# Nanobody variants against a DUF1653 domain-containing protein

The starting design was a 124-residue nanobody (VHH), modelled with its CDR3 loop lying along a strand of the target, a DUF1653 domain-containing protein from an Anaerolineae bacterium. All structures and outcomes were computed, not measured, with each effect drawn from a comparison of predicted interfaces.

Target sequence: MNEQPEPIQMLERRFNLFPARFTWRGRVYHVDAVNECKTMSGRFDSHGMHHYWVRSDGQLLHLCEVFPRNDWLIYRDSQE

Starting design: EVQLVESGGGVVQPGGSLRLSCAASGFTFSRYSMYWYRQAAGIERELIASITSRGSIAYVDSVKGRFTISRDNSENTMYLQMNSLRAEDTGLYYCAARRGPVLVPLFDDDVDYWGQGTLVTVSS

Predicted structure:
Amino acid sequence: MNEQPEPIQMLERRFNLFPARFTWRGRVYHVDAVNECKTMSGRFDSHGMHHYWVRSDGQLLHLCEVFPRNDWLIYRDSQE
Amino acid sequence: EVQLVESGGGVVQPGGSLRLSCAASGFTFSRYSMYWYRQAAGIERELIASITSRGSIAYVDSVKGRFTISRDNSENTMYLQMNSLRAEDTGLYYCAARRGPVLVPLFDDDVDYWGQGTLVTVSS
Repeated sequence: MNEQPEPIQMLERRFNLFPARFTWRGRVYHVDAVNECKTMSGRFDSHGMHHYWVRSDGQLLHLCEVFPRNDWLIYRDSQE
Repeated sequence: EVQLVESGGGVVQPGGSLRLSCAASGFTFSRYSMYWYRQAAGIERELIASITSRGSIAYVDSVKGRFTISRDNSENTMYLQMNSLRAEDTGLYYCAARRGPVLVPLFDDDVDYWGQGTLVTVSS
């Protein structure tokens, strides 16, 4: 039921922090705003995740940065 | 008519403190996220701190631990306490507002309202 998150390629960050532009499934997405941000880490700093709920072209998208390798993911969370 | 009016800017020595205020009118303050930006001469205006309509707070790394954003919804006012000021903090400080609980508007055209700015100069 829950789909696994998909990898994305982060192209640009704003203010050295927030996701601003990325590719997903061959398309370029431009982020207009970060609506929410949540850091999920245990007691090990090298095993954390930063969740971002971002607005892009009228859509709310759920992105995640996974440490320590700085892999970026998108969650397909729109359930009907 | 919407107004955002900044105050509290001035000249201060390095290591000093200033407290900025942003008085808001013309909208339902409690429903808006509020932001401080600063602009040094010759560079793009940058976000430095945010406080959402739901109370969530973010800072950029260059001000973390030195600046504190707060808001008082009963007074329709946002504040920025600036401590341990440095020369690189010199610039024009803008108050900004956006409806809804938006932590970071990434570009200026996603901000609903801007103030005119208050000047902070950090020099000996």

Residues are numbered sequentially along each chain, not by an antibody scheme, and belong to the binder unless marked as the target's.

In CDR3, L103, V104 and L106 paired their backbones with the target strand, hydrogen bonding to target D32, V34 and N35. Their side chains rested on the surrounding surface, and F107 leaned on target R14. From the framework, E44 formed a salt bridge with target R14, and L47 touched target F15.

## 1. V102H, P105S and L106K

The predicted effect of these CDR3 substitutions, judged against the starting design, was a reduction in binding. V102 and P105 had only grazed the target, whereas L106 had sat against target R14, A20, V31 and D32. The candidate could not be placed reliably. A lysine on that partly nonpolar patch, beside an arginine, was a plausible cause, though it was not tested alone.

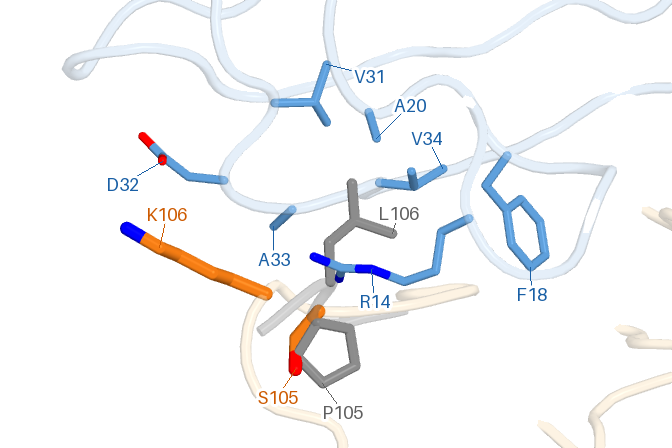
L106K and P105S near target R14, A20, V31 and D32, with old side chains in gray, new ones in orange and target residues in blue. Here and below, any dashes link polar atoms that lie close in one sampled model; only those that persist from model to model count as bonds in the text.

## 2. V102F and L103N

With V102F and L103N, the binder was predicted to grip the target less well than the starting design. L103 had covered target C37 while its backbone bonded to target V34 and N35, and no dependable pose remained. Asparagine may have been too polar to replace leucine, but the larger ring at 102 could also have interfered.

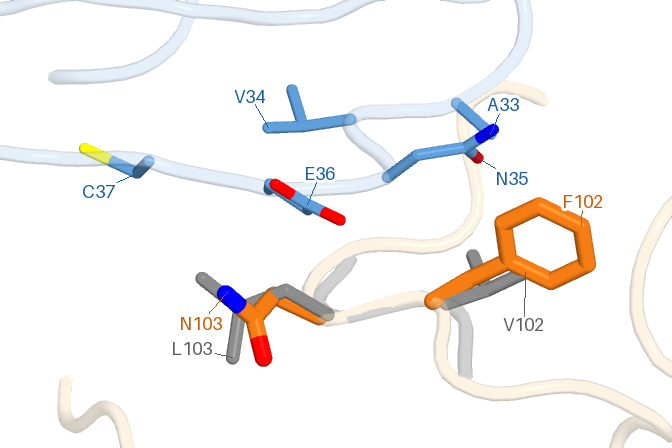
L103N and V102F laid onto the earlier design's pose, beside target A33 through C37.

## 3. V104L and L106V

This candidate was compared with the starting design, and its predicted binding was worse. V104 had nestled among target F15, F18 and V34, near the patch occupied by L106. Both substitutions kept the side chains aliphatic, yet the binding position became uncertain. This suggested that size and branching mattered at one or both sites.

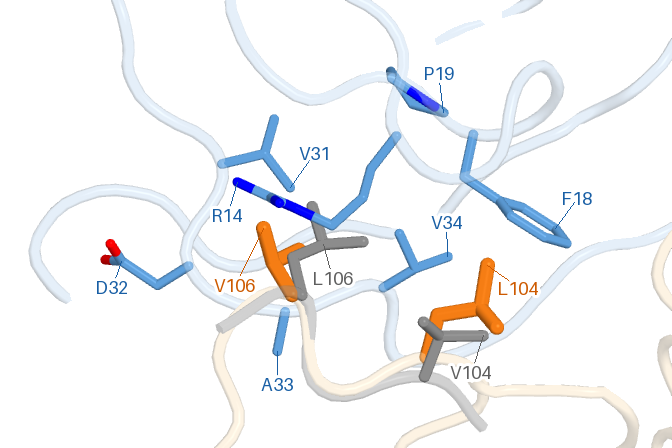
L106V and V104L with target R14, F18, V31, D32 and V34.

## 4. V102Y and D110P

This CDR3 pair was computed to give a probably poorer binder than the starting design. V102 had brushed target A33, V34 and N35, and D110 had brushed target D32. Such light contacts did not explain why the candidate lacked a convincing pose. Proline may have restricted the loop, or tyrosine may have crowded the strand.

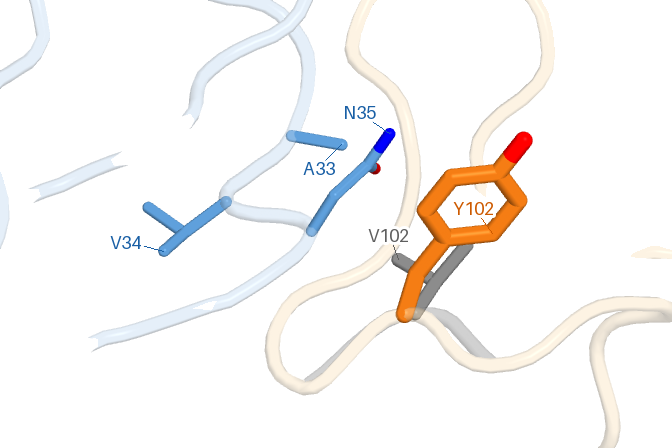
V102Y overlaid on the earlier design's pose, with target A33, V34 and N35.

## 5. L103T

In the L103T candidate, predicted recognition of the target was poorer than in the starting design. Leucine had lain against target C37, and this substitution alone left the complex poorly defined. Threonine retains the backbone groups needed for strand pairing, so its shorter, more polar side chain was the likely problem.

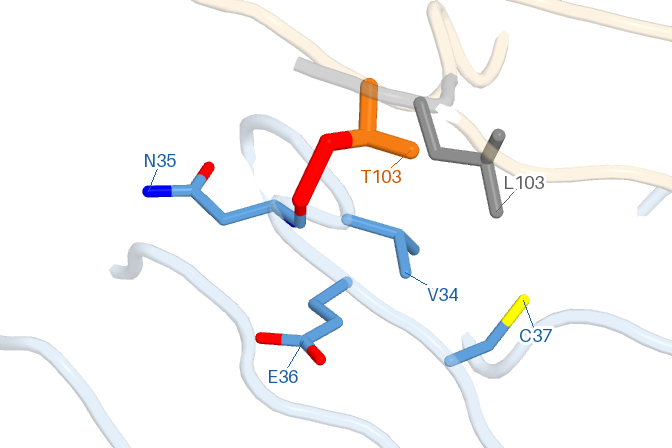
L103T beside target V34, N35, E36 and C37.

## 6. L103D, L106I and F107I

Together, these substitutions reduced predicted binding relative to the starting design. The original residues had covered target C37 at one end of the site and target R14 at the other, and their replacements had no trustworthy placement. A charge at 103, altered branching at 106 and loss of the ring at 107 could each have contributed.

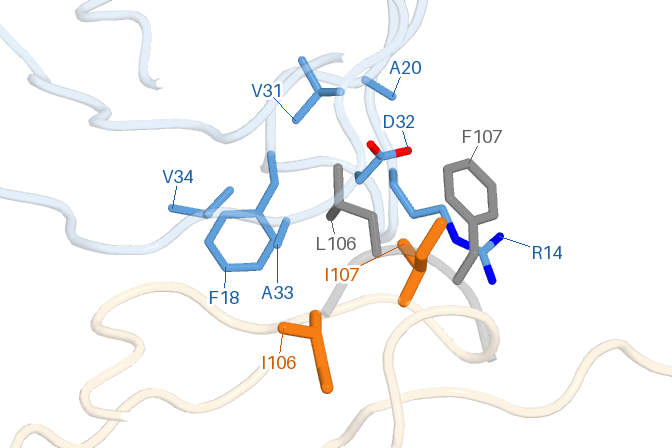
L106I and F107I laid onto the earlier design's pose, near target R14, A20, V31 and D32.

## 7. V104F

With V104F, the binder was expected to hold the target more weakly than the starting design. Valine had fitted against target F15, F18 and V34, but no clear binding mode emerged with phenylalanine. The ring was probably too large to sit there while the backbone stayed bonded to target V34.

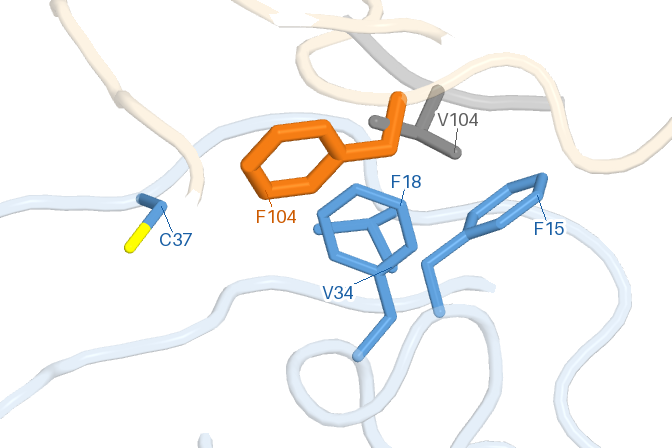
V104F among target F15, F18, V34 and C37.

## 8. L103Y, V104W and P105I

Set against the starting design, this candidate's modelled binding was judged worse. Three consecutive residues in the strand-pairing segment grew larger, and their contacts could no longer be assigned. Tryptophan at 104 fitted the crowding explanation for V104F, although its share could not be separated from the others.

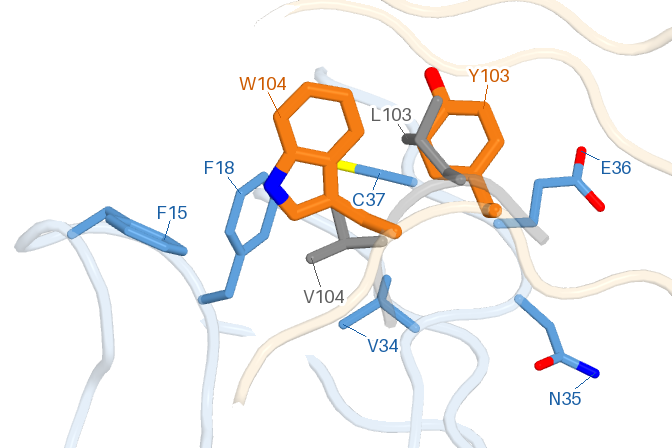
L103Y and V104W with target F15, F18 and V34 through C37.

## 9. R98D, P101N and V104W

The prediction for these CDR3 substitutions was a probably weaker binder than the starting design. R98 had been close to the like charge of target R55, and P101 had skimmed target N35. Aspartate could in principle have relieved that repulsion, but the candidate found no reliable pose, and the bulky W104 may have hidden any benefit. The starting design remained the best design so far.

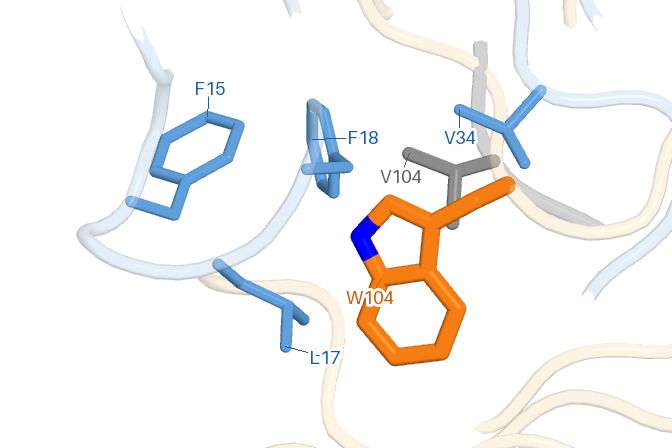
V104W near target F15, L17, F18 and V34.

## 10. D110K

In the D110K candidate, predicted recognition of the target improved over the starting design. D110 had made only marginal contact with target D32, whereas the longer lysine lay against it. Replacing a negative charge with a positive one near that acidic residue probably accounted for the gain. D110K was carried forward.

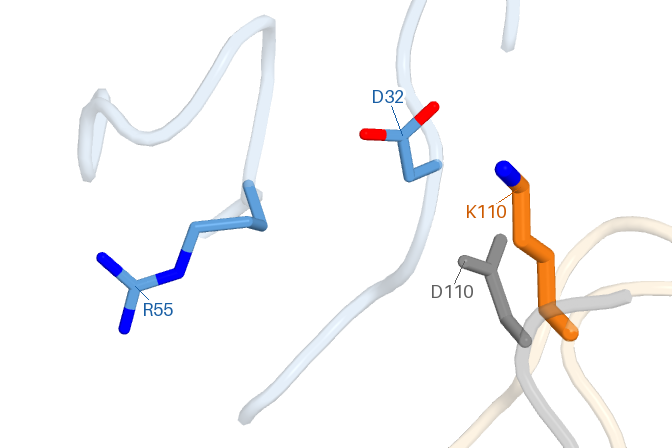
D110K with target D32 and R55.

## 11. L103Y and P105Y

The predicted effect of this pair, judged against the best design so far, was a large reduction in binding. In the D110K design, L103 had rested on target E36 and C37, and P105 had lightly touched target F15, D32 and A33. With two tyrosines, the binder had no well-supported position. Added bulk and loss of proline's rigidity could both have disturbed the strand pairing.

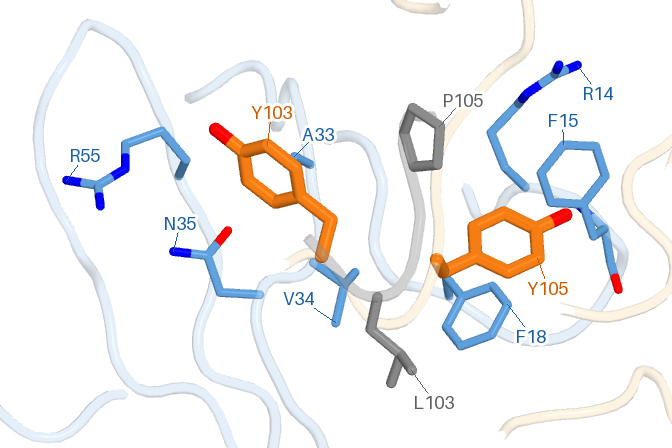
L103Y and P105Y superimposed on the earlier design's pose, with target R14, F15, F18, A33, V34 and N35.

## 12. P105Y

With P105Y alone, the modelled grip was weaker than in the best design so far. Tyrosine settled against target A33, but V104 lost its packing with target F15 and V34, and K110 lost its packing with target D32. Proline therefore seemed to help by shaping the loop for its neighbours. The larger drop in the previous candidate suggested that L103Y had added a cost of its own.

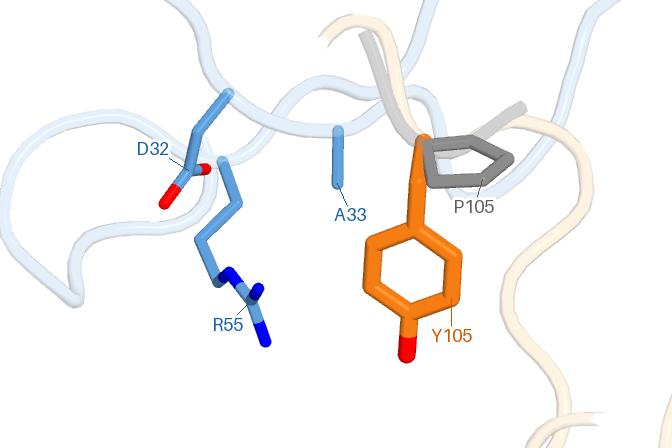
P105Y beside target D32, A33 and R55.

## 13. P101T, L103I and F107W

This candidate was compared with the best design so far, and its predicted binding was better. F107 had contacted only target R14, while W107 also reached target A20 and D32 and hydrogen bonded to the backbone of target V31. I103 kept its contacts with target E36 and C37 and added packing against target V34. T101, like the proline before it, scarcely met target N35.

Elsewhere, V102 gained contact with target A33, L106 reached target V34, and K110 formed a salt bridge with target D32. A hydrogen bond from S56 to target E36 disappeared. Tryptophan's broader ring and its NH donor offered an attractive explanation, but no candidate isolated it. All three substitutions were carried forward.

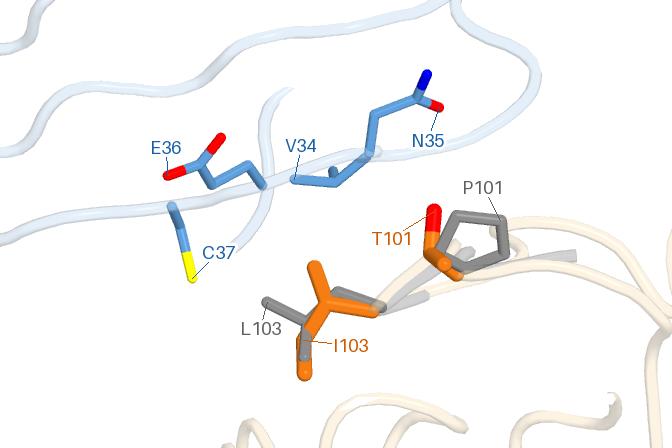
L103I and P101T along target V34, N35, E36 and C37.

## 14. L106G

L106G was predicted to give a far worse binder than the best design so far. Leucine had touched target R14, F18, A20 and V31 through V34, with backbone hydrogen bonds to target R14 and D32. With glycine, no credible complex emerged. Removing the side chain probably both emptied this patch and loosened the loop.

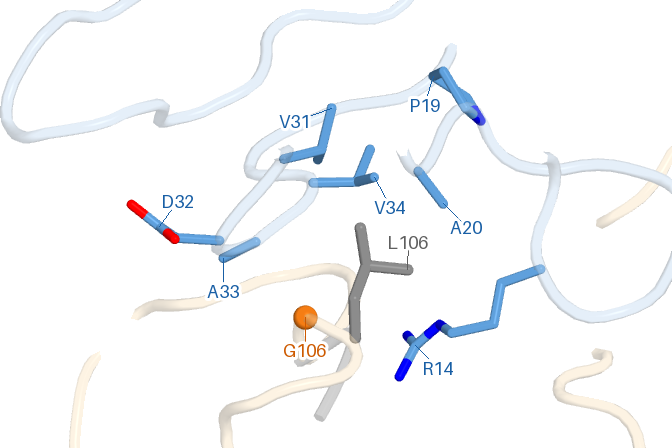
L106G with target R14, P19, A20 and V31 through V34.

## 15. V104T

In the V104T candidate, predicted recognition was far poorer than in the best design so far. Threonine kept the contacts with target F15 and F18 and the backbone bond to target V34. It lost packing against target V34, and L106 lost contact with target A33. These modest changes did not account well for so large a drop. Since threonine is nearly valine's shape, the likelier cost was burying a hydroxyl among nonpolar residues.

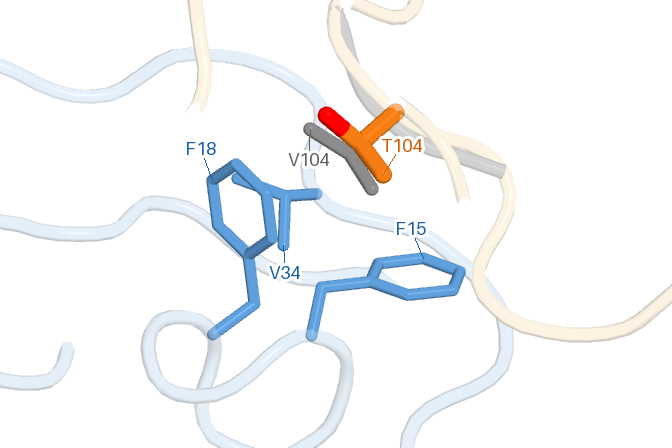
V104T among target F15, F18 and V34.

## 16. A58V and I103L

The predicted effect of A58V and I103L, judged against the best design so far, was an improvement in binding. In CDR2, A58 had made no lasting contact, while the larger valine reached target F18. The restored L103 stayed on target E36 and C37 but gave up isoleucine's packing against target V34, and V102 lost its packing with target A33. Extra nonpolar cover for target F18 was a plausible source of the gain, though neither substitution was tested alone. Both were kept.

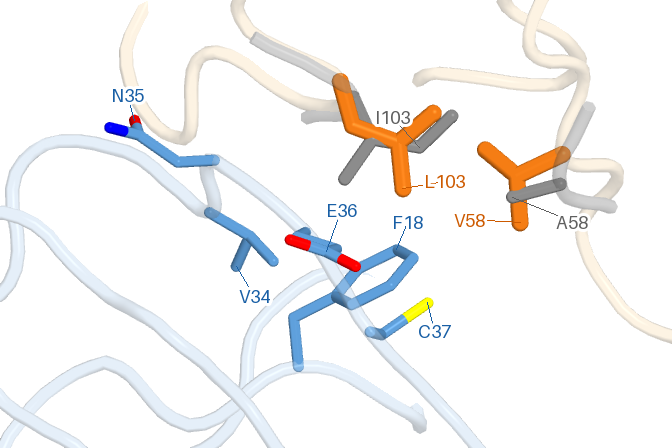
I103L and A58V with target F18 and V34 through C37.

## The overall best design

Candidate 16 was the overall best, with predicted binding far better than that of the starting design. It differed from the start by A58V, P101T, F107W and D110K.

Final design: EVQLVESGGGVVQPGGSLRLSCAASGFTFSRYSMYWYRQAAGIERELIASITSRGSIVYVDSVKGRFTISRDNSENTMYLQMNSLRAEDTGLYYCAARRGTVLVPLWDDKVDYWGQGTLVTVSS

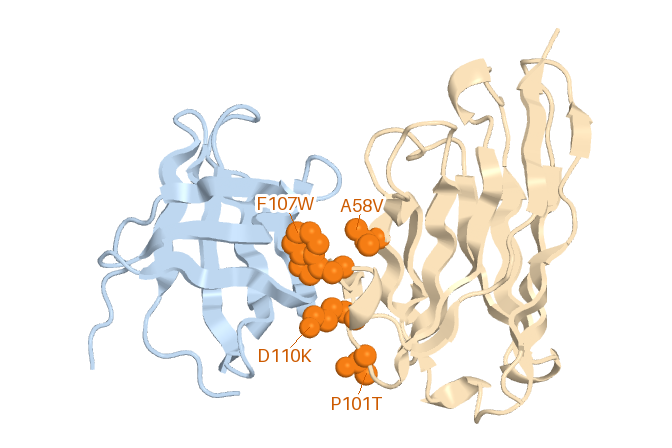
The whole final complex, with the target in pale blue, the binder in pale orange and side chains that differ from the start as orange spheres.

## What this target wants from a binder

The predictions favored a CDR3 backbone paired with target D32 and V34 and supported by well-fitted aliphatic side chains. These were leucine or isoleucine at 103 over target E36 and C37, valine at 104 against target F15 and F18, and leucine at 106 on the patch around target A20 and V31. Proline at 105 appeared to support this arrangement despite making little contact.

Around that core, the predictions favored lysine at 110 beside target D32, the only gain traced to a single substitution. Tryptophan at 107 against target R14 and valine at 58 against target F18 each belonged to an improved combination. The framework completed the site, with E44 bridging to target R14 and with E46 and L47 resting on target F15.

The predictions argued against threonine at 103 or 104, aromatic bulk at 104 or 105, and removal of the side chain at 106. Combinations with asparagine, aspartate or tyrosine at 103, or with lysine, valine or isoleucine at 106, also fared worse, though their individual costs were less certain.